Researcher: The target is the Activator of Hsp90 ATPase homologue 1/2-like C-terminal domain-containing protein from Actinomycetota, possibly just one domain of it.

Target sequence: MTTSTLPTLRGTATVALPLARAFAFFTDSFGSWWPAAYHIGSAEMADAVVEPRVGGRWYERGVDGSECDWGRVLAWEPPHRLLLTWQINGHWQFDPDPRRASEIEIRFTAYTPEQTTVTLEHRHLDRLVDGRAIHDTIAERGGGWSTLLELFRRTAESAS

Starting minibinder, 67 residues: SMTFKEQREEIMRELREVRRAGNDPEKLEAARDKIYDLLDNIEAEDETDRIIAELLALQLEILIRAQ

A model of the two together, with the target as the first chain:
């Protein structure tokens, strides 16, 4: 029996930005809202980037110029949808093998003309080495993507 | 007294030591206790600091479980 896929982890937030601006802030300004302390590389993080194209990199850059990849862009469908791989395993290490990549889908839908609902689904965590540790800890403890999306909302609304 | 930034940096140093510790359960439990003691005394001044502290605690728990 093939091990079944772990349940999807979900996050959601409604941000006071119009749809196209919410998508742009999430992506073009990724490094401005992602918490600098929450990174993989050994150097202090100076920036984090989502390249705006299928096949693009999702990565951090350290203050020393080093780079650490987090994943790749699988779908780029502004202003509605972003699909990324997440390739950081349970030991906080990047795994370049796409067969061991989990996937994160982020969807943007207009709630009102001035507010956007962002929904996030993190799937296939069982593909990652020790990905069950990631999944089960978030599922039991709460937080995770909902906490990160709250930071996105706060930052985006302060920047307006 | 330590600022939130100083506390955060100390927690991050301890998390790097957890990443290096391998699977020694006594060392991992000691690191967990030390980091939670730091978190219990955190000087969070705003919601952003509180969120960052929660994310660091989450990282610790993932690392412990992955061992």

How does this design sit?

Modeller: All structures here are computed, and every verdict on binding comes from calculation rather than measurement. The binder's third helix carries most of the interface. Its Leu55, Leu58, Ile62 and Leu63 cover a largely hydrophobic stretch of the target that includes Tyr38, Trp92, Ile134, Ile138 and Leu148. Binder Gln59 hydrogen-bonds to target Trp92, and binder Arg65 forms a salt bridge with target Glu140. From the first helix, Met12 and Arg19 reach the target loop running from Ala37 to Ile40.

Researcher: What does A66F do in the opening round?

Modeller: It is predicted to weaken binding. Near the end of the third helix, Ala66 rests against target Gly90, and phenylalanine extends to Asp130, Ala133 and Ile134 as well. However, binder Ile62 loses target Ile134 and binder Leu63 loses target His91, so the ring may be displacing its neighbours. The starting design remains the current lead.

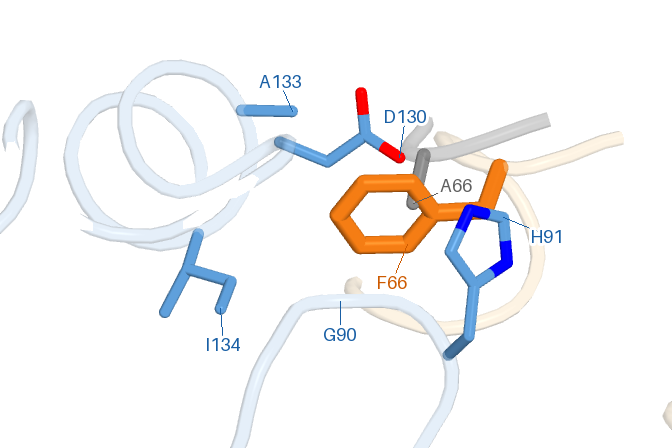
A66F near target Gly90, Ala133 and Ile134, with the old side chain gray, the new one orange and target residues blue. These views use one predicted model apiece and draw its polar contacts as dashes; the description keeps to bonds found in a majority of the models.

Researcher: And I62L, one turn back along that helix?

Modeller: This is expected to be a stronger binder, and it becomes the current lead. Leucine keeps isoleucine's contacts with target Ile134 and Thr137 and adds Trp92. Branching farther from the backbone may let it fit this hydrophobic patch better, and leucine generally suits helices. Across the interface, binder Arg16 gains a salt bridge with target Glu44.

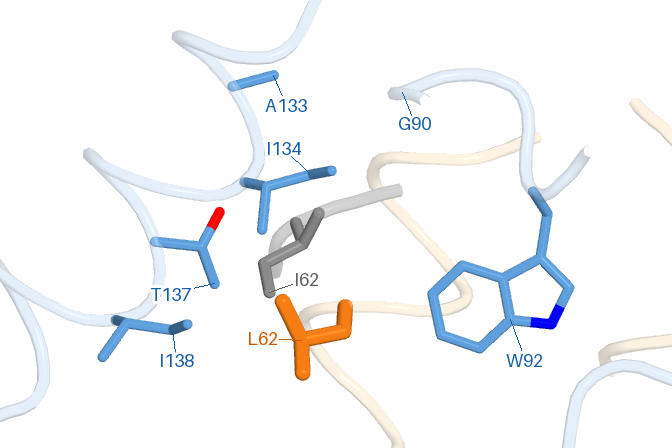
I62L among target Trp92, Ile134 and Thr137.

Researcher: What about L15Q, R19I and L55F together?

Modeller: They are predicted to weaken binding greatly, so none is kept. Gln15 only grazes target Ala37, as leucine does. Ile19 touches target Gly41 and Ser42 but cannot make arginine's hydrogen bonds to Ala37 and His39. Phe55 stays against target Thr147 and Leu148 while losing Tyr38 and Leu151. Either loss could matter, and this round cannot separate them.

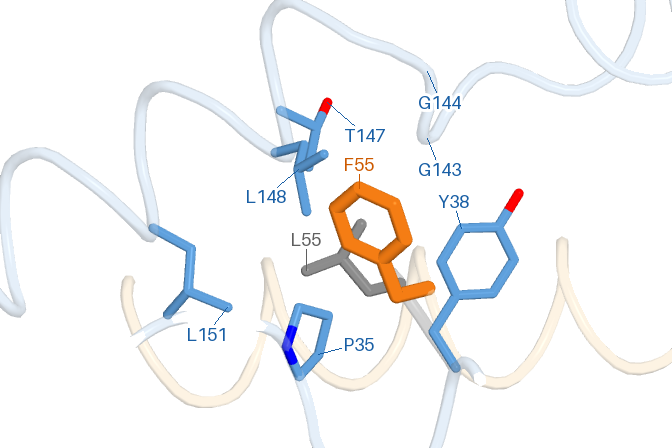
L55F with target Tyr38, Thr147, Leu148 and Leu151.

Researcher: How does Q59F fare?

Modeller: It is predicted to strengthen binding and joins Leu62 in the current lead. In the third helix, Gln59 lies against target Ala37, Tyr38 and Trp92 and hydrogen-bonds to the Ala37 backbone. Phenylalanine gives up that bond but keeps the same neighbours. In this background, a ring beside the target's aromatic side chains plausibly makes up for the loss.

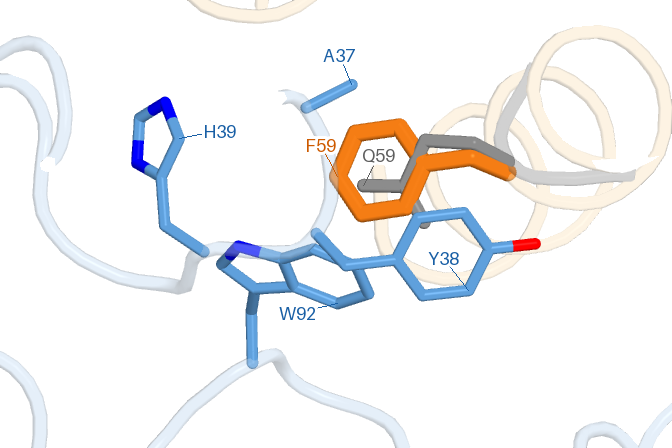
Q59F beside target Ala37, Tyr38 and Trp92.

Researcher: What happens with L15Y in the first helix?

Modeller: The result is expected to be a weaker binder, and Leu15 stays. Tyrosine makes fuller contact with target Ala37 than leucine does. Nearby, binder Arg19 trades a hydrogen bond to target His39 for one to the Gly41 backbone. These small shifts do not clearly explain the decline.

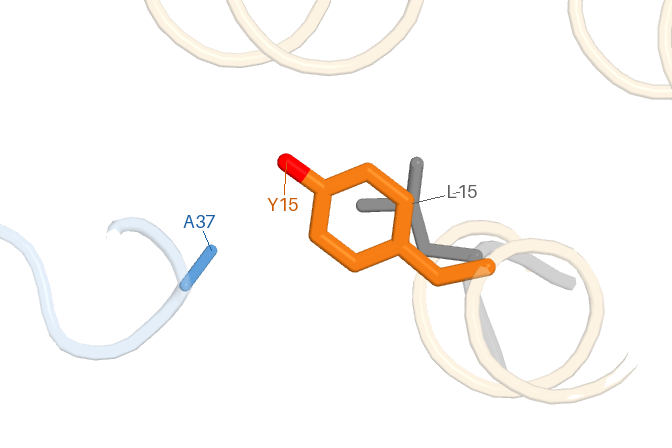
L15Y next to target Ala37.

Researcher: Does the charge reversal E54K matter?

Modeller: Predicted binding is essentially unchanged, so the current lead stands. Glu54, in the third helix, lies against target Thr147 and hydrogen-bonds to it, whereas lysine just brushes it. That bond appears to contribute little.

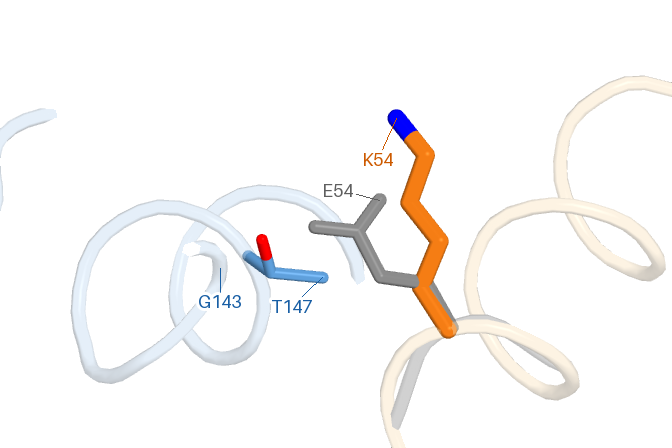
E54K near target Gly143 and Thr147.

Researcher: Suppose R13Q, L15Y and F59Q come together?

Modeller: That design is expected to be a much weaker binder and is set aside. Neither arginine nor glutamine at binder position 13 has a lasting contact with the target, and Tyr15 only skims target Ala37. Gln59 hydrogen-bonds to the backbone of target Ala37 and His39 and stays beside Tyr38 and Trp92. The contacts offer no clear cause for so large a drop.

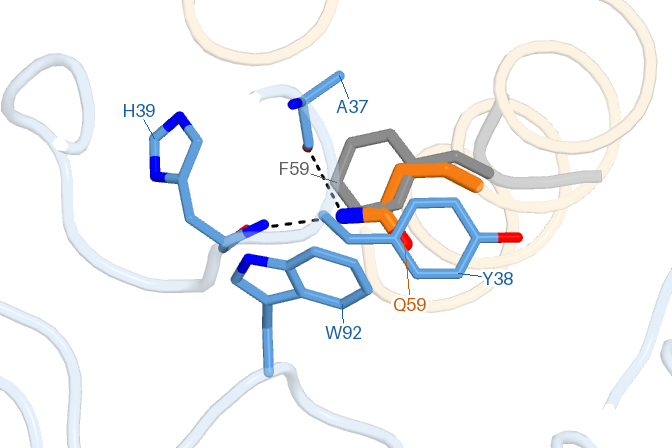
F59Q with target Ala37, Tyr38, His39 and Trp92.

Researcher: What if E54G removes that side chain altogether?

Modeller: Binding is predicted to stay about level, and Glu54 is retained. Glycine loses the contact with target Thr147 entirely. Together with the lysine result, this suggests the interface depends little on that side chain.

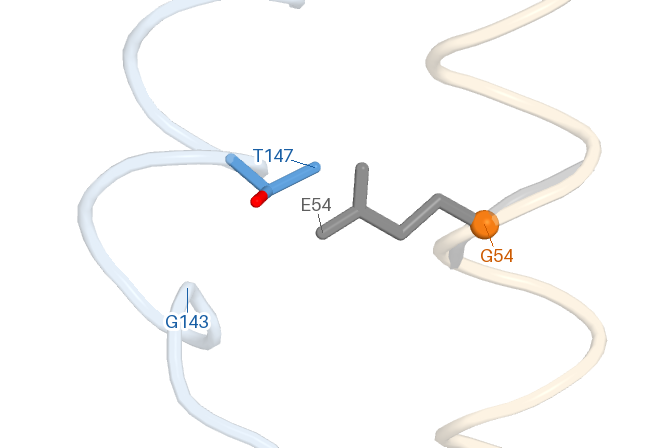
E54G near target Gly143 and Thr147.

Researcher: And the combination of L15Y, E43P and F59Q?

Modeller: It is predicted to strengthen binding, and all three substitutions enter the current lead. Tyr15 now lies against target Ala37 and hydrogen-bonds to its backbone. Gln59 keeps phenylalanine's neighbours and adds hydrogen bonds to the backbone of target Ala37 and His39. Binder position 43, in a loop, stays clear of the target as either glutamate or proline.

Researcher: How does that compare with the earlier round containing Tyr15 and Gln59?

Modeller: This design has Pro43 and keeps Arg13. Proline may stiffen the binder's loop and help position its helices, or losing Arg13 may have been costly before. No variant isolates either, so the credit belongs to the combination.

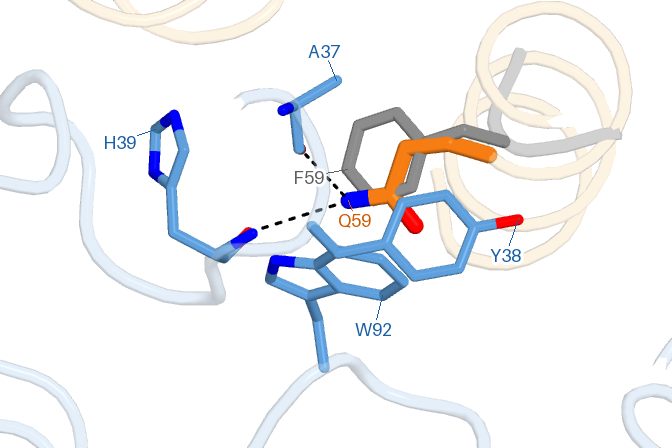
F59Q against target Ala37, Tyr38, His39 and Trp92.

Researcher: What does I51Y do?

Modeller: Tyrosine there is predicted to weaken binding, so it is dropped. Early in the third helix, Ile51 sits against target Glu150, Leu151 and Arg154. The ring keeps Glu150 and Arg154 but exchanges Leu151 for Thr147. A compact aliphatic side chain probably matches the target's leucine better.

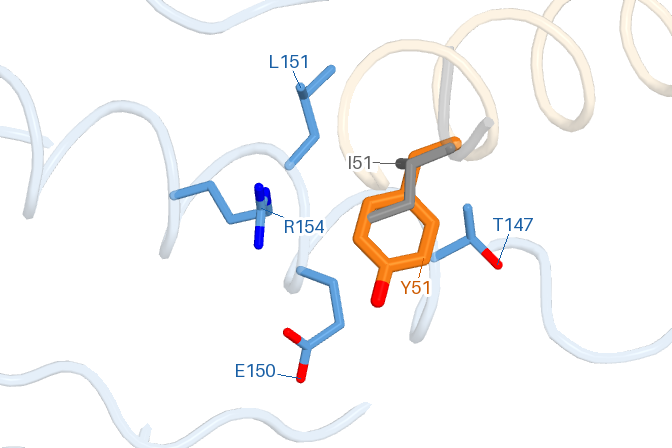
I51Y with target Thr147, Glu150, Leu151 and Arg154.

Researcher: And R16H, in the first helix?

Modeller: Expect a far weaker binder, so Arg16 stays. Arginine forms a salt bridge with target Glu44. Histidine, shorter and mostly uncharged, instead meets target His39 and hydrogen-bonds to the Ala37 backbone, while binder Tyr15 loses its hold on Ala37. The missing charge pair and the rearrangement along this loop are both likely costs.

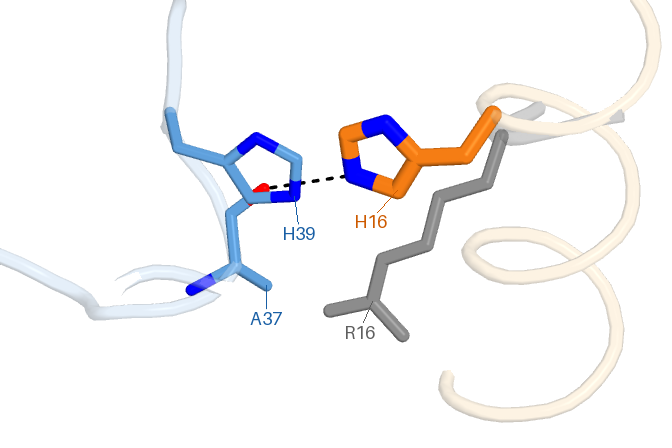
R16H near target Ala37 and His39, with the old binder laid onto the new pose.

Researcher: How about E61D?

Modeller: It makes no appreciable difference to predicted binding and is not adopted. Glu61, in the third helix, only grazes target Thr137, and aspartate grazes Thr137 and Arg141. Both keep a negative charge at what seems to be the rim of the interface.

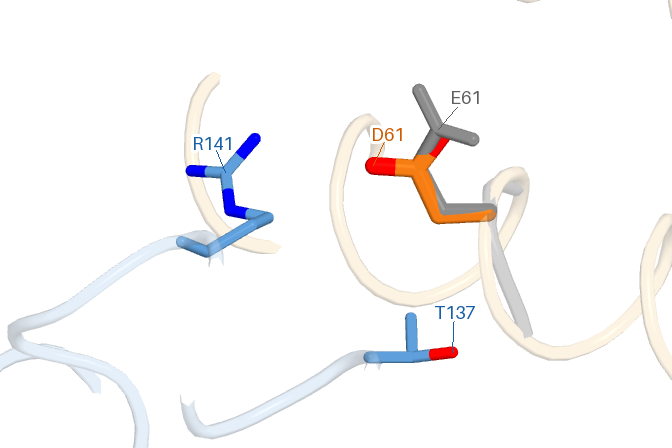
E61D near target Thr137 and Arg141.

Researcher: What comes of R19V, Q59M and L63E?

Modeller: Together they are predicted to weaken binding sharply, and the current lead holds. Arg19 hydrogen-bonds to the backbone of target His39, Ile40 and Gly41, whereas valine falls out of contact. Met59 keeps target Ala37 and Tyr38 but loses Trp92 and glutamine's hydrogen bonds. Glu63 replaces leucine's hydrophobic contact with target Trp92 by a hydrogen bond. Poorer anchoring to the target's loops is a plausible cause, though no one substitution can be blamed.

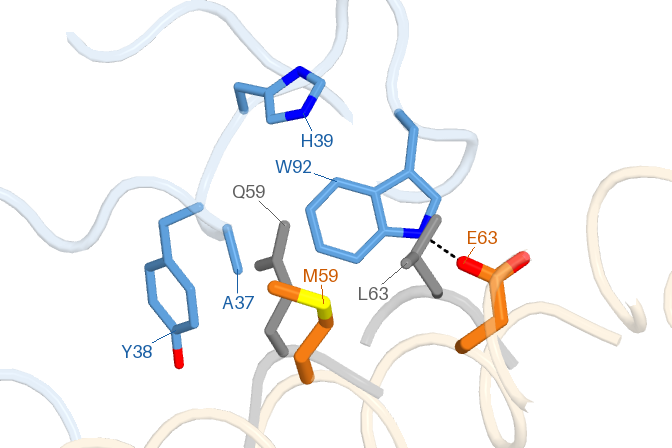
Q59M and L63E with target Ala37, Tyr38, His39 and Trp92.

Researcher: What is the effect of L58N?

Modeller: The design is expected to bind about as well, and Leu58 remains. From the middle of the third helix, leucine touches target Thr137, Ile138 and Arg141, while asparagine keeps only Arg141. Binder Leu55 gains target Pro35, which may compensate. Despite its contacts, this leucine seems replaceable.

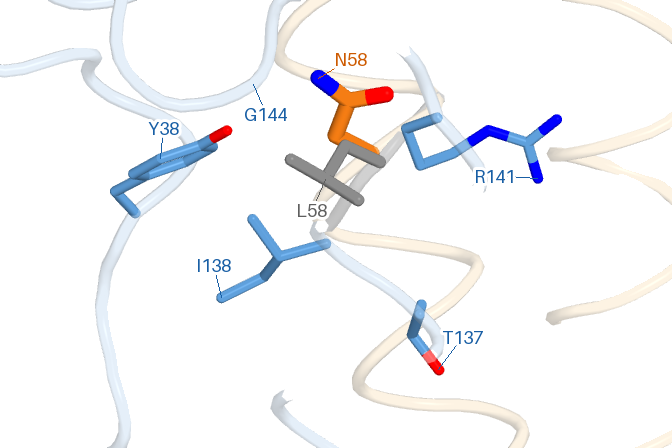
L58N near target Thr137, Ile138 and Arg141.

Researcher: And reversing a charge with R65E?

Modeller: Predicted binding hardly moves, so the current lead is unchanged. Late in the third helix, Arg65 hydrogen-bonds to target Thr137 and pairs with Glu140. Glutamate loses both and rests against target Ala133. This salt bridge may be exposed enough that water competes away most of its benefit.

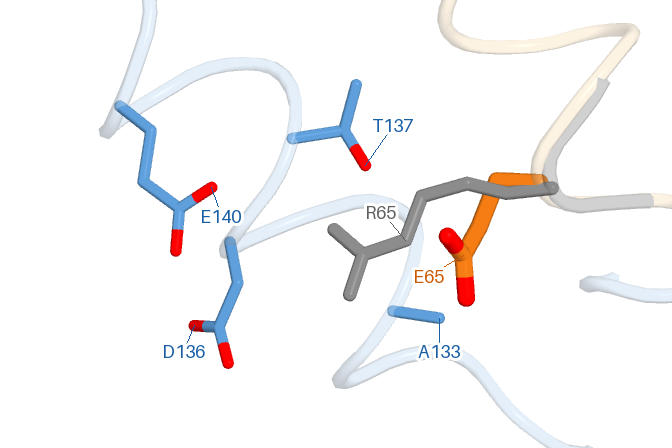
R65E with target Ala133, Thr137 and Glu140.

Researcher: What about R19W, E61Y and R65N in one round?

Modeller: This is expected to be a much weaker binder, and none is carried forward. Trp19 lies against target Trp92, abandoning arginine's hydrogen bonds to the loop backbone. Tyr61 makes fuller contact with target Thr137 and Arg141, and Asn65 keeps a hydrogen bond to Thr137 without the salt bridge. Binder Tyr15 and Gln59 also lose contact with target Ala37. Since positions 61 and 65 tolerate other substitutions, losing Arg19 is the likeliest cause, though it is not isolated.

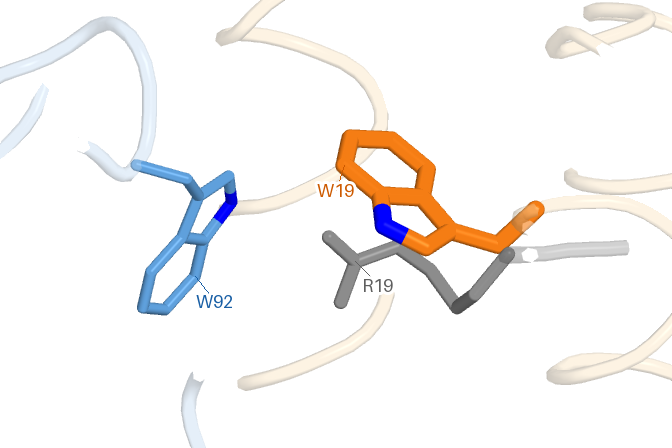
R19W beside target Trp92, with the old binder laid onto the new pose.

Researcher: Does E47Q change anything?

Modeller: Binding is predicted to be about the same, and Glu47 stays. At the start of the third helix, both side chains lie against target Arg154. The negative charge appears unnecessary for that contact.

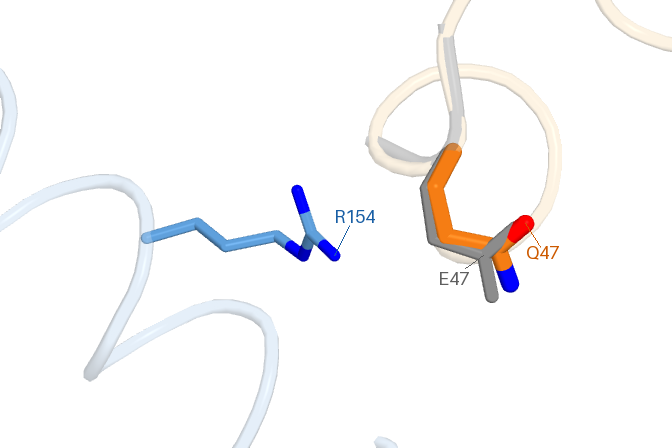
E47Q next to target Arg154.

Researcher: And its neighbour, T48V?

Modeller: It comes out roughly even in predicted binding and is not kept. Threonine skims target Leu151 and Arg154, while the similarly shaped valine settles against Arg154. Trading a hydroxyl for a methyl seems to matter little at this edge.

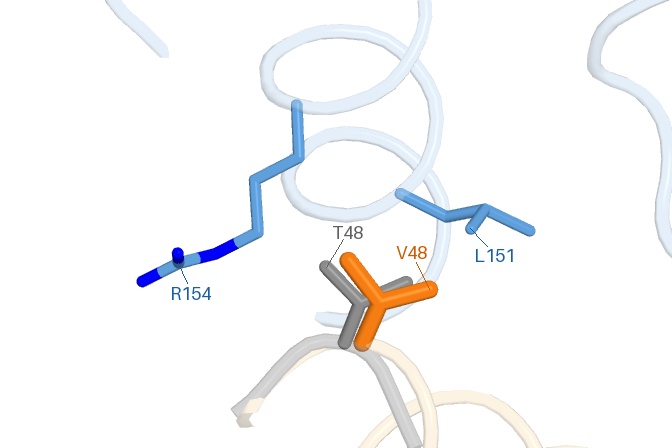
T48V near target Leu151 and Arg154.

Researcher: How do M12S, I51G and L62I fare together?

Modeller: They are predicted to weaken binding, leaving the current lead in place. Ser12 loses methionine's contact with target Ala37. Gly51 gives up target Glu150, Leu151 and Arg154 and only brushes Thr147. Ile62 keeps leucine's partners, including target Trp92, and adds Gly90 and Ala133, so reaching Trp92 is not unique to leucine. Binder Tyr15 also lets go of target Ala37. The lost packing may explain the decline, but the individual effects cannot be separated.

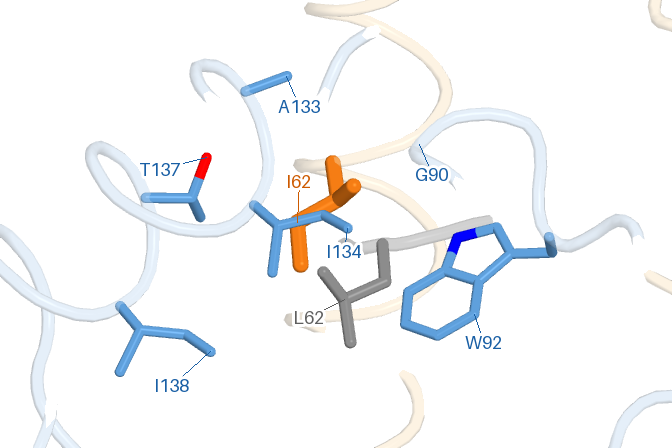
L62I among target Gly90, Trp92, Ala133, Ile134 and Thr137.

Researcher: Which design is best overall?

Modeller: The one carrying L15Y, E43P and I62L, with position 59 back at its original glutamine. It is expected to be a far stronger binder than the starting design, and its interface is predicted with confidence.

Final sequence: SMTFKEQREEIMREYREVRRAGNDPEKLEAARDKIYDLLDNIPAEDETDRIIAELLALQLELLIRAQ

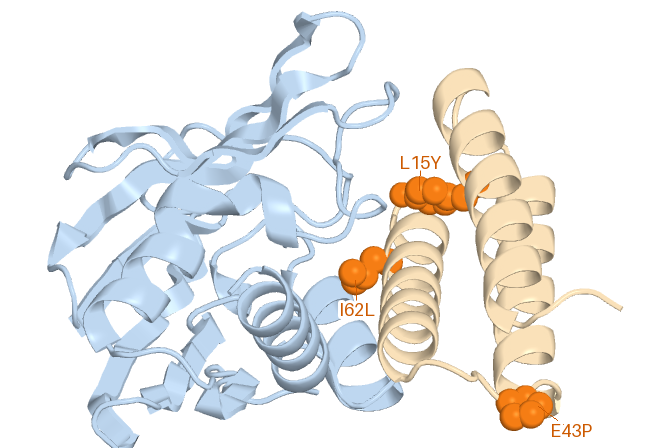
The whole final complex, with the target pale blue, the binder pale orange and the side chains that differ from the start as orange spheres.

Researcher: So what does this target want from a binder?

Modeller: The predictions favor a helix with aliphatic side chains along the target's hydrophobic stretch. Binder Leu62 is preferred to isoleucine beside target Trp92 and Ile134, and binder Ile51 to tyrosine beside target Leu151. Binder Leu55 and Leu63, against target Tyr38 and Trp92 respectively, look worth keeping, although they are only changed in combinations.

They also favor polar anchors along the target loop from Ala37 to Glu44. Binder Arg16 supplies a long, positive partner for Glu44, and binder Arg19 donates hydrogen bonds to the loop's backbone. Every design lacking Arg19 is predicted to be much weaker, though each has other substitutions too. Context matters at binder positions 15 and 59: phenylalanine at 59 is favored alongside Leu15, while Tyr15 with Gln59 is favored in the design that has Pro43 and retains Arg13.

Binder positions 47, 48, 54, 58, 61 and 65 tolerate the single substitutions tried. The predictions argue against bulky rings at 51 and 66, and against giving up the arginines that reach the target's loop.